Biochemist: A phenylalanine in one loop of the target is surrounded by binder side chains. The target is dihydrofolate reductase from a Gammaproteobacteria bacterium, and the design is an 82-residue minibinder.

Target: MNNLSIIVAYSKNRAIGKNNQLPWKLSEDLKNFKKITMGNSIIMGRKTFESIGFILKGRQNIVISKTSKFQGVTMSSSITDSINKAKKSKEIFFIGGQDIFEQTISLVDKIYLTRINEEIDGDRFFPEFDFNQWEVIEKKEFSKNEFNSHSFSFDVLKRLNT

Starting binder: MSEEEKAARKFNVEQLEKVIRNLNDEQRAELLALVEQGREEEAQALAAKFHALQRGLPLYVAGRVKGSFDLQDIKDVFKKVQ

In silico complex, binder last:
Amino acid sequence: MNNLSIIVAYSKNRAIGKNNQLPWKLSEDLKNFKKITMGNSIIMGRKTFESIGFILKGRQNIVISKTSKFQGVTMSSSITDSINKAKKSKEIFFIGGQDIFEQTISLVDKIYLTRINEEIDGDRFFPEFDFNQWEVIEKKEFSKNEFNSHSFSFDVLKRLNT
Amino acid sequence: MSEEEKAARKFNVEQLEKVIRNLNDEQRAELLALVEQGREEEAQALAAKFHALQRGLPLYVAGRVKGSFDLQDIKDVFKKVQ
Repeated sequence: MNNLSIIVAYSKNRAIGKNNQLPWKLSEDLKNFKKITMGNSIIMGRKTFESIGFILKGRQNIVISKTSKFQGVTMSSSITDSINKAKKSKEIFFIGGQDIFEQTISLVDKIYLTRINEEIDGDRFFPEFDFNQWEVIEKKEFSKNEFNSHSFSFDVLKRLNT
Repeated sequence: MSEEEKAARKFNVEQLEKVIRNLNDEQRAELLALVEQGREEEAQALAAKFHALQRGLPLYVAGRVKGSFDLQDIKDVFKKVQ
């Protein structure tokens, strides 16, 4: 059985993206994202893939779209189909966008969560969820400095058995 | 190299080509200087930053993509675009 996870960075108001440039640079979070996902499958929606614009090396890139096709990635038609196509992965990561997070928050056992300590204007958001249904199994805090434009926290949340 | 890996590399080089074709003169000079100095990590980071700026993305996302191409890819694309 593969472990289903979300990995996400969002602001205090849960912004995960904007068409305009956001002014944050979180070098230590980039190392965490790469380290955590390397060797595993990452699943994303078409708009997220087009926004990233590159295939992330060392990970199975799975793109959900009914209409678009891209060479060099695994195309998928649905959340369920994407999980089936990621069967060889030890851990399966949903990396966005908003529609993917909304469909998967109830399915995943872990959330790798970066929270930026500032409200930031955005047009895409992570869904509200009940933090009390999750146990923090790892926690780190990072200061604003020359490499981090904002302070942020990194938590690994594991779903509580109820 | 598998066929999927070859296709992924081709896709990434094509995306890098789009980035470099859309640089203004100042951005082009800045990136080329890093390339000529052999400063690979800085060149990767700068090209990824330009990609994010061109797409209207958070600069945080730029860091995720900088490892999708190397210094030789940047050099080759500059030669092709010229």

How do they meet?

Structural biologist: That is target F54, approached by binder helices 1, 3 and 4 and the loop after helix 4. The binder also reaches target L22, W24, L30 and F33. Every structure and binding effect here is predicted, not measured. Each mutant is compared with its parent, the best design so far.

Biochemist: Take A8S/L16M/L59Q/S68W. Binder A8 touches target I55, L16 and S68 touch target F54, and L59 grazes target Q21, L22 and W24. S68 also hydrogen-bonds to the target's I55 backbone.

Structural biologist: The modelled interaction gets much weaker. S8 gains a bond to target G72, but M16 and Q59 contribute little contact, and W68 shifts to target L56 and K57. Losing the serine's backbone bond may be part of the cost.

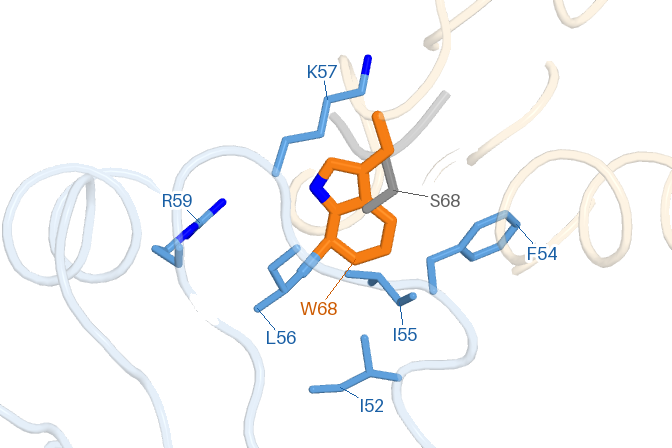
S68W near target F54, I55, L56 and K57, with the old side chain gray, the new one orange and target residues blue. Only one of the repeated predictions is pictured each time, with dashes for its possible hydrogen bonds; some don't hold up in repeat predictions, and the text doesn't count them.

Biochemist: And H51I/G56L/S68F/F69L? Binder H51, S68 and F69 all touch target F54, the first two also bond to target backbone, and G56 skims target K18 to Q21.

Structural biologist: It ranks far worse, with no reliable placement. Neither new side chain at 51 or 68 can hydrogen-bond, a plausible but unisolated cause.

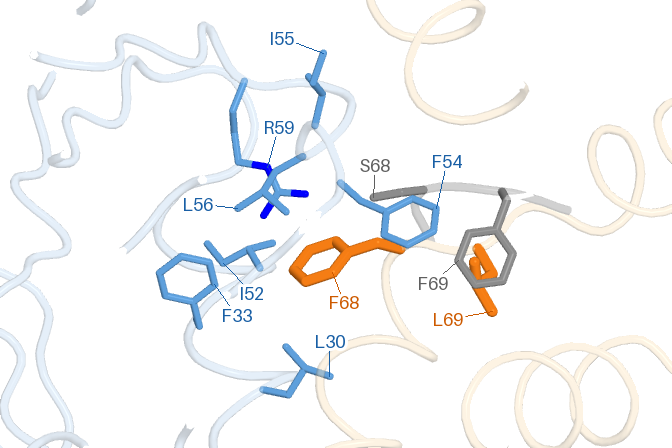
S68F/F69L near target I52, F54 and I55.

Biochemist: What about F69W alone, where the binder's ring meets target F54?

Structural biologist: That is expected to hurt. W69 still meets F54, but binder S68 loses its bond to target I55. The larger ring probably displaces the binder loop.

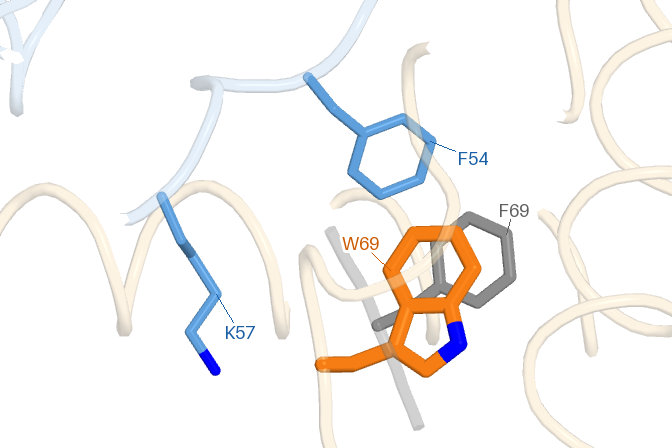
F69W beside target F54 and K57.

Biochemist: Binder G67 only brushes target K57. What does G67W do?

Structural biologist: It is predicted to be strongly deleterious. W67 finds no lasting partner, so contacts explain little; perhaps the loop cannot accommodate its bulk.

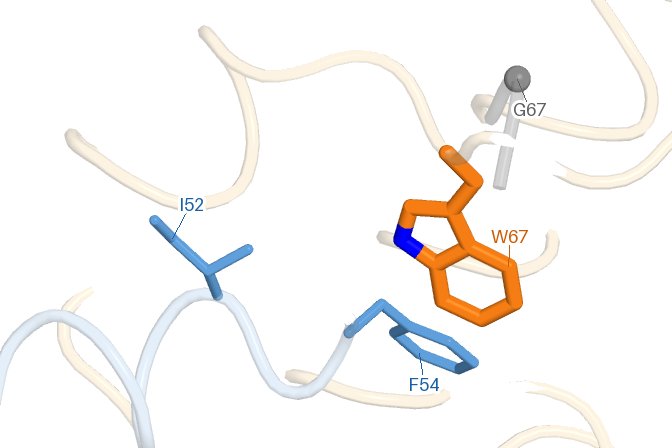
G67W with target I52 and F54.

Biochemist: How about A7L/N12G/L57K/F69W? Binder A7 grazes target G72, L57 touches target S51, and N12 and F69 touch target F54. N12 also bonds to the target's I55 backbone.

Structural biologist: This mutant ranks far worse, and its position is too uncertain to read contacts. F69W is already unfavorable alone, and glycine may add to that by removing the bond and loosening helix 1.

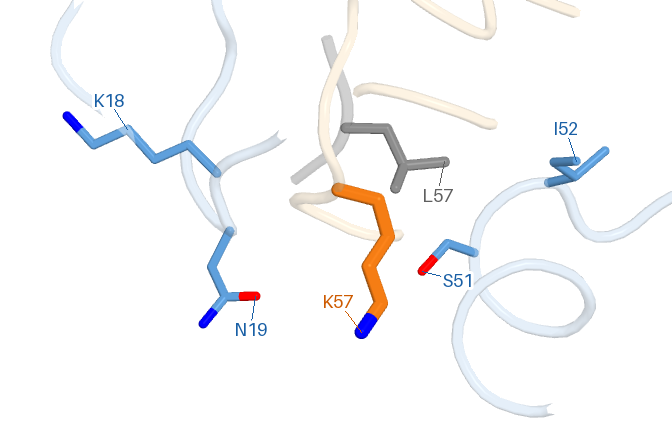
L57K, laid onto the parent's pose, near target K18, N19, S51 and I52.

Biochemist: And L59W, at the binder leucine grazing target Q21, L22 and W24?

Structural biologist: It is predicted to be neutral, so the parent stays. W59 spreads over target A15, G17, Q21, P23, W24 and I120 and hydrogen-bonds to Q21. Why that added contact brings no gain is unclear.

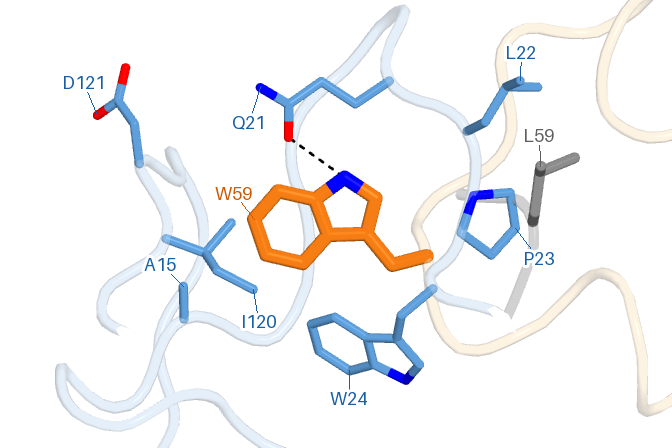
L59W near target Q21, P23, W24 and I120, with the parent laid onto the new pose.

Biochemist: What about Y60N/G67D? Binder Y60 rests on target W24 and L30, with a backbone-to-backbone bond to W24, while G67 brushes target K57.

Structural biologist: The modelled interaction gets stronger, and this becomes the parent. N60 keeps both neighbors without the backbone bond, D67 forms a salt bridge with target K34, and binder L57 reaches target N20. The charge pair is a likely contributor, though neither replacement appears alone.

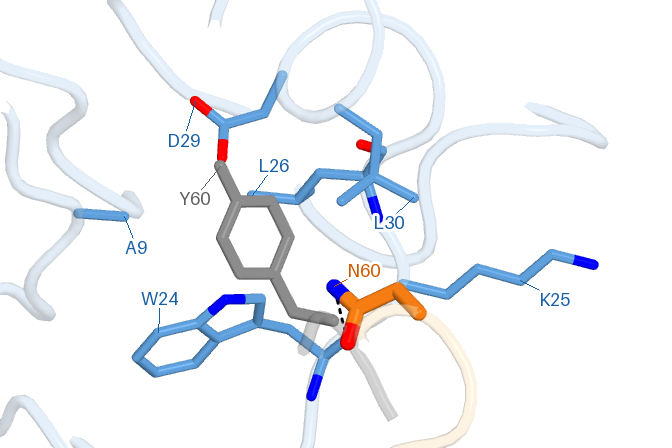
Y60N beside target W24 and L30.

Biochemist: Consider E4D/L16P/R55F/R64K. In this parent, E4 bonds to target T74, L16 grazes target F54, R55 bonds to the target's E50 backbone, and R64 lies against target F33.

Structural biologist: That is predicted to be very harmful, and no dependable pose emerges. Proline may break helix 1, and phenylalanine cannot supply the arginine's hydrogen bond, but the causes cannot be separated.

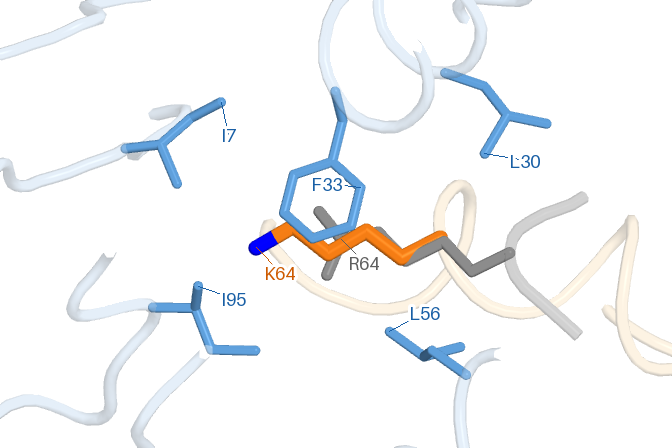
R64K near target L30, F33 and L56.

Biochemist: And L16I/L57Y/P58L/N60R? Binder L16 grazes target F54, L57 touches target N20 and S51, P58 target Q21 and L22, and N60 target W24 and L30.

Structural biologist: It ranks far worse. I16 settles against target F54, Y57 trades target N20 for N19, and L58 loses target L22. R60 turns toward target L22 and the I16 backbone. Leaving W24 and L30 may cost more than the new contacts repay.

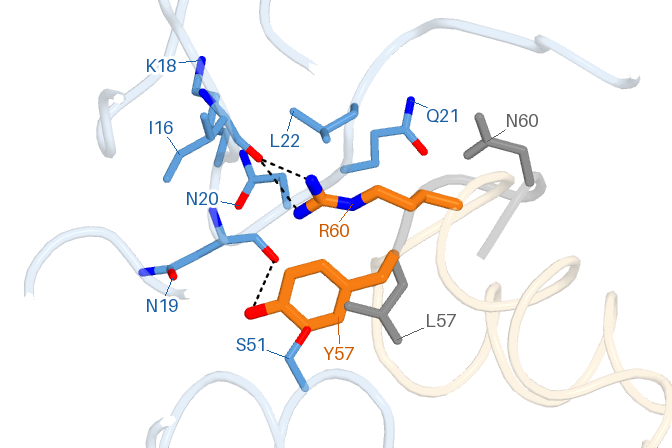
N60R/L57Y near target I16, N19, L22 and S51.

Biochemist: What does R64L do, where the binder arginine lies against target F33?

Structural biologist: It is expected to help, and is carried forward. L64 touches both target L30 and F33. Leucine probably suits this nonpolar patch because it covers it without burying a charge.

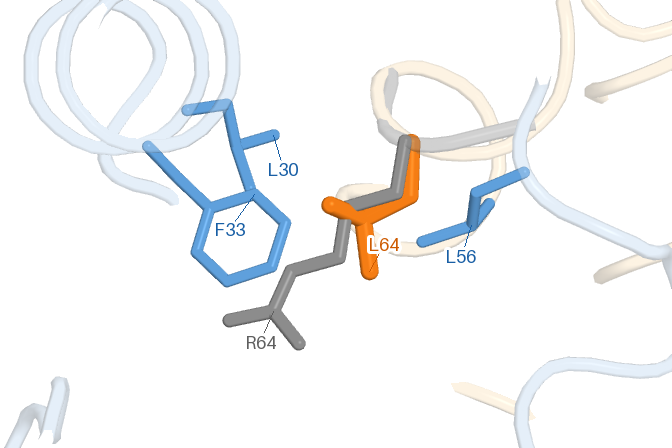
R64L with target L30, F33 and L56.

Biochemist: How does F11L/P58V fare? Binder F11 sits against target F49 and I55, and P58 against target Q21 and L22.

Structural biologist: The modelled interaction gets much weaker. L11 keeps only target I55, and V58 only target L22. Losing the aromatic contact with F49 could explain it, although valine may also strain the loop.

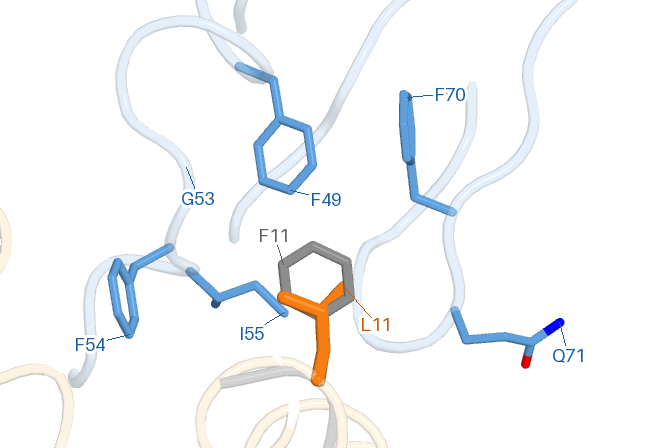
F11L near target F49 and I55.

Biochemist: And R28K, in binder helix 2, with no persistent target contact?

Structural biologist: It is predicted to be harmless, but is not kept. K28 also stays off the target, and preserving the charge presumably disturbs little. Elsewhere, binder L64 picks up target L56.

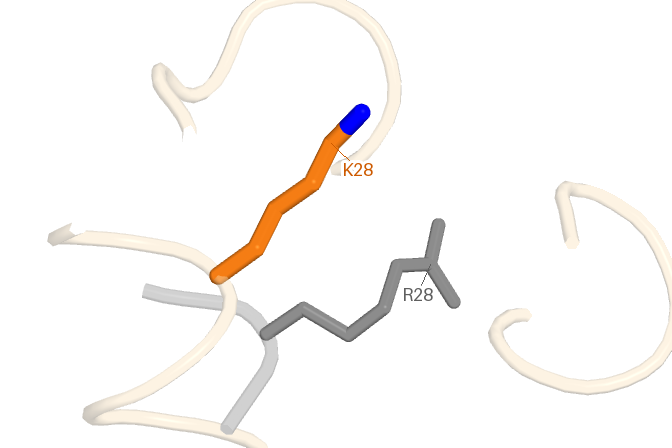
R28K, with no target residue close enough to draw.

Biochemist: What about E4Q/L32Q/P58A/L59P? Binder E4 now only skims target G72 to T74, P58 touches target Q21 and L22, and neither leucine holds a contact.

Structural biologist: The set is predicted to be beneficial and becomes the parent. Q4 bonds to target T74, A58 retains target L22, P59 meets target K25, and Q32 stays clear. The new bond may help, as may proline at the start of helix 4, but the credit belongs to the group.

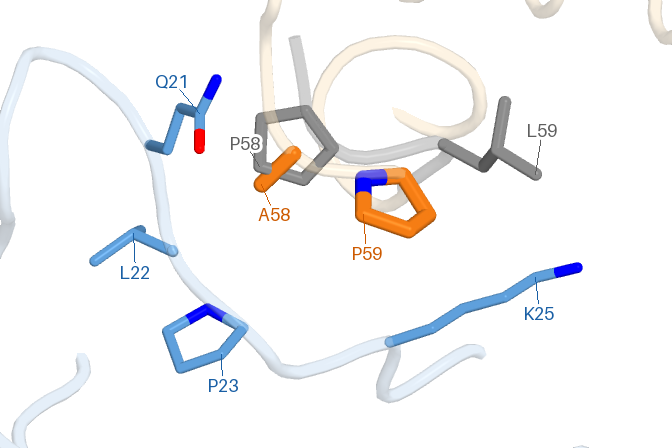
P58A/L59P beside target Q21, L22, P23 and K25.

Biochemist: And L16E, where the binder leucine lightly touches target F54?

Structural biologist: It ranks worse. E16 makes closer contact with F54, but a carboxylate against that nonpolar ring probably loses water without gaining a partner.

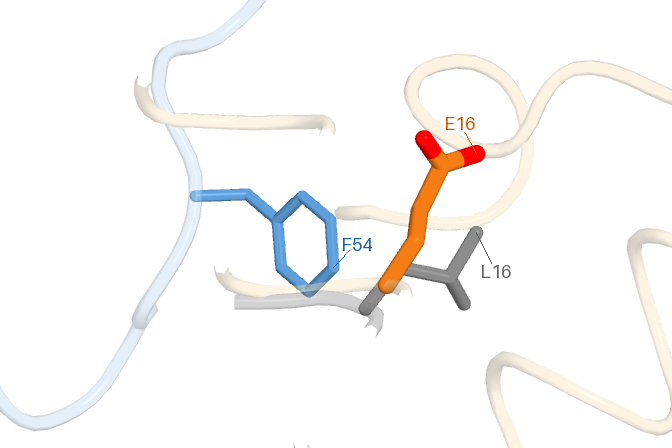
L16E beside target F54.

Biochemist: What of F11Y/P59S? Binder F11 contacts target F49 and I55, and P59 contacts target K25.

Structural biologist: The modelled interaction is about unchanged, so the parent stays. Y11 keeps both contacts, while S59 only brushes K25. Either aromatic ring seems to serve, and the proline appears dispensable here.

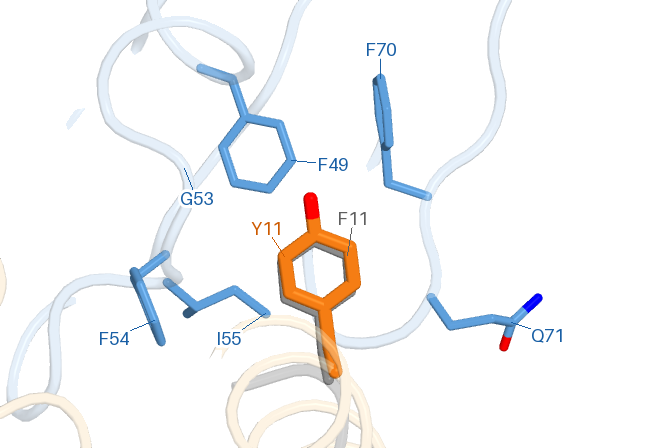
F11Y near target F49 and I55.

Biochemist: Which design comes out best overall?

Structural biologist: The one carrying E4Q/L32Q/P58A/L59P/Y60N/R64L/G67D. It ranks far better than the start, and its interface is predicted with confidence.

Final binder: MSEQEKAARKFNVEQLEKVIRNLNDEQRAELQALVEQGREEEAQALAAKFHALQRGLAPNVAGLVKDSFDLQDIKDVFKKVQ

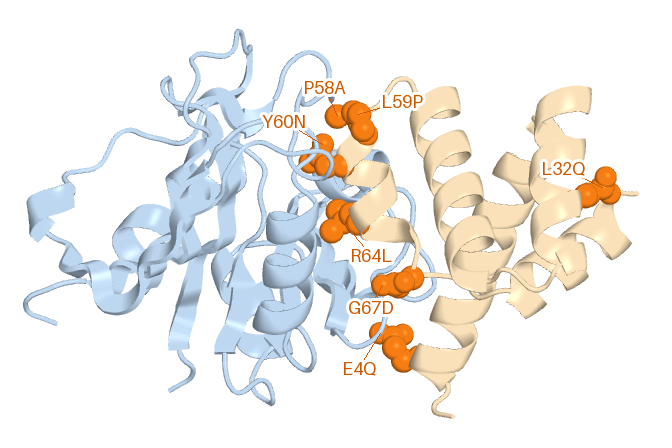
The whole final complex, with the target pale blue, the binder pale orange and side chains that differ from the start as orange spheres.

Biochemist: So what does this target want from a binder?

Structural biologist: The predictions favor surrounding target F54 with binder N12, Q15, H51, V65, S68 and F69, while polar side chains hold the nearby target backbone: N12 and S68 at target I55, H51 at target I52, and R55 at target E50. They favor an aromatic ring at binder position 11 for target F49, and leucine at 64 for target L30 and F33.

Aspartate at binder position 67 facing target K34, asparagine at 60 on target W24 and L30, and glutamine at 4 bonding to target T74 are also favored, though only as parts of combinations. Binder position 59 accepts quite different side chains, and extra bulk there earns nothing.

The predictions argue against tryptophan at binder positions 67 and 69 and a negative charge at 16. Less directly, they warn against glycine or proline within helix 1, and against trading side chains that bond to target backbone for hydrophobic ones.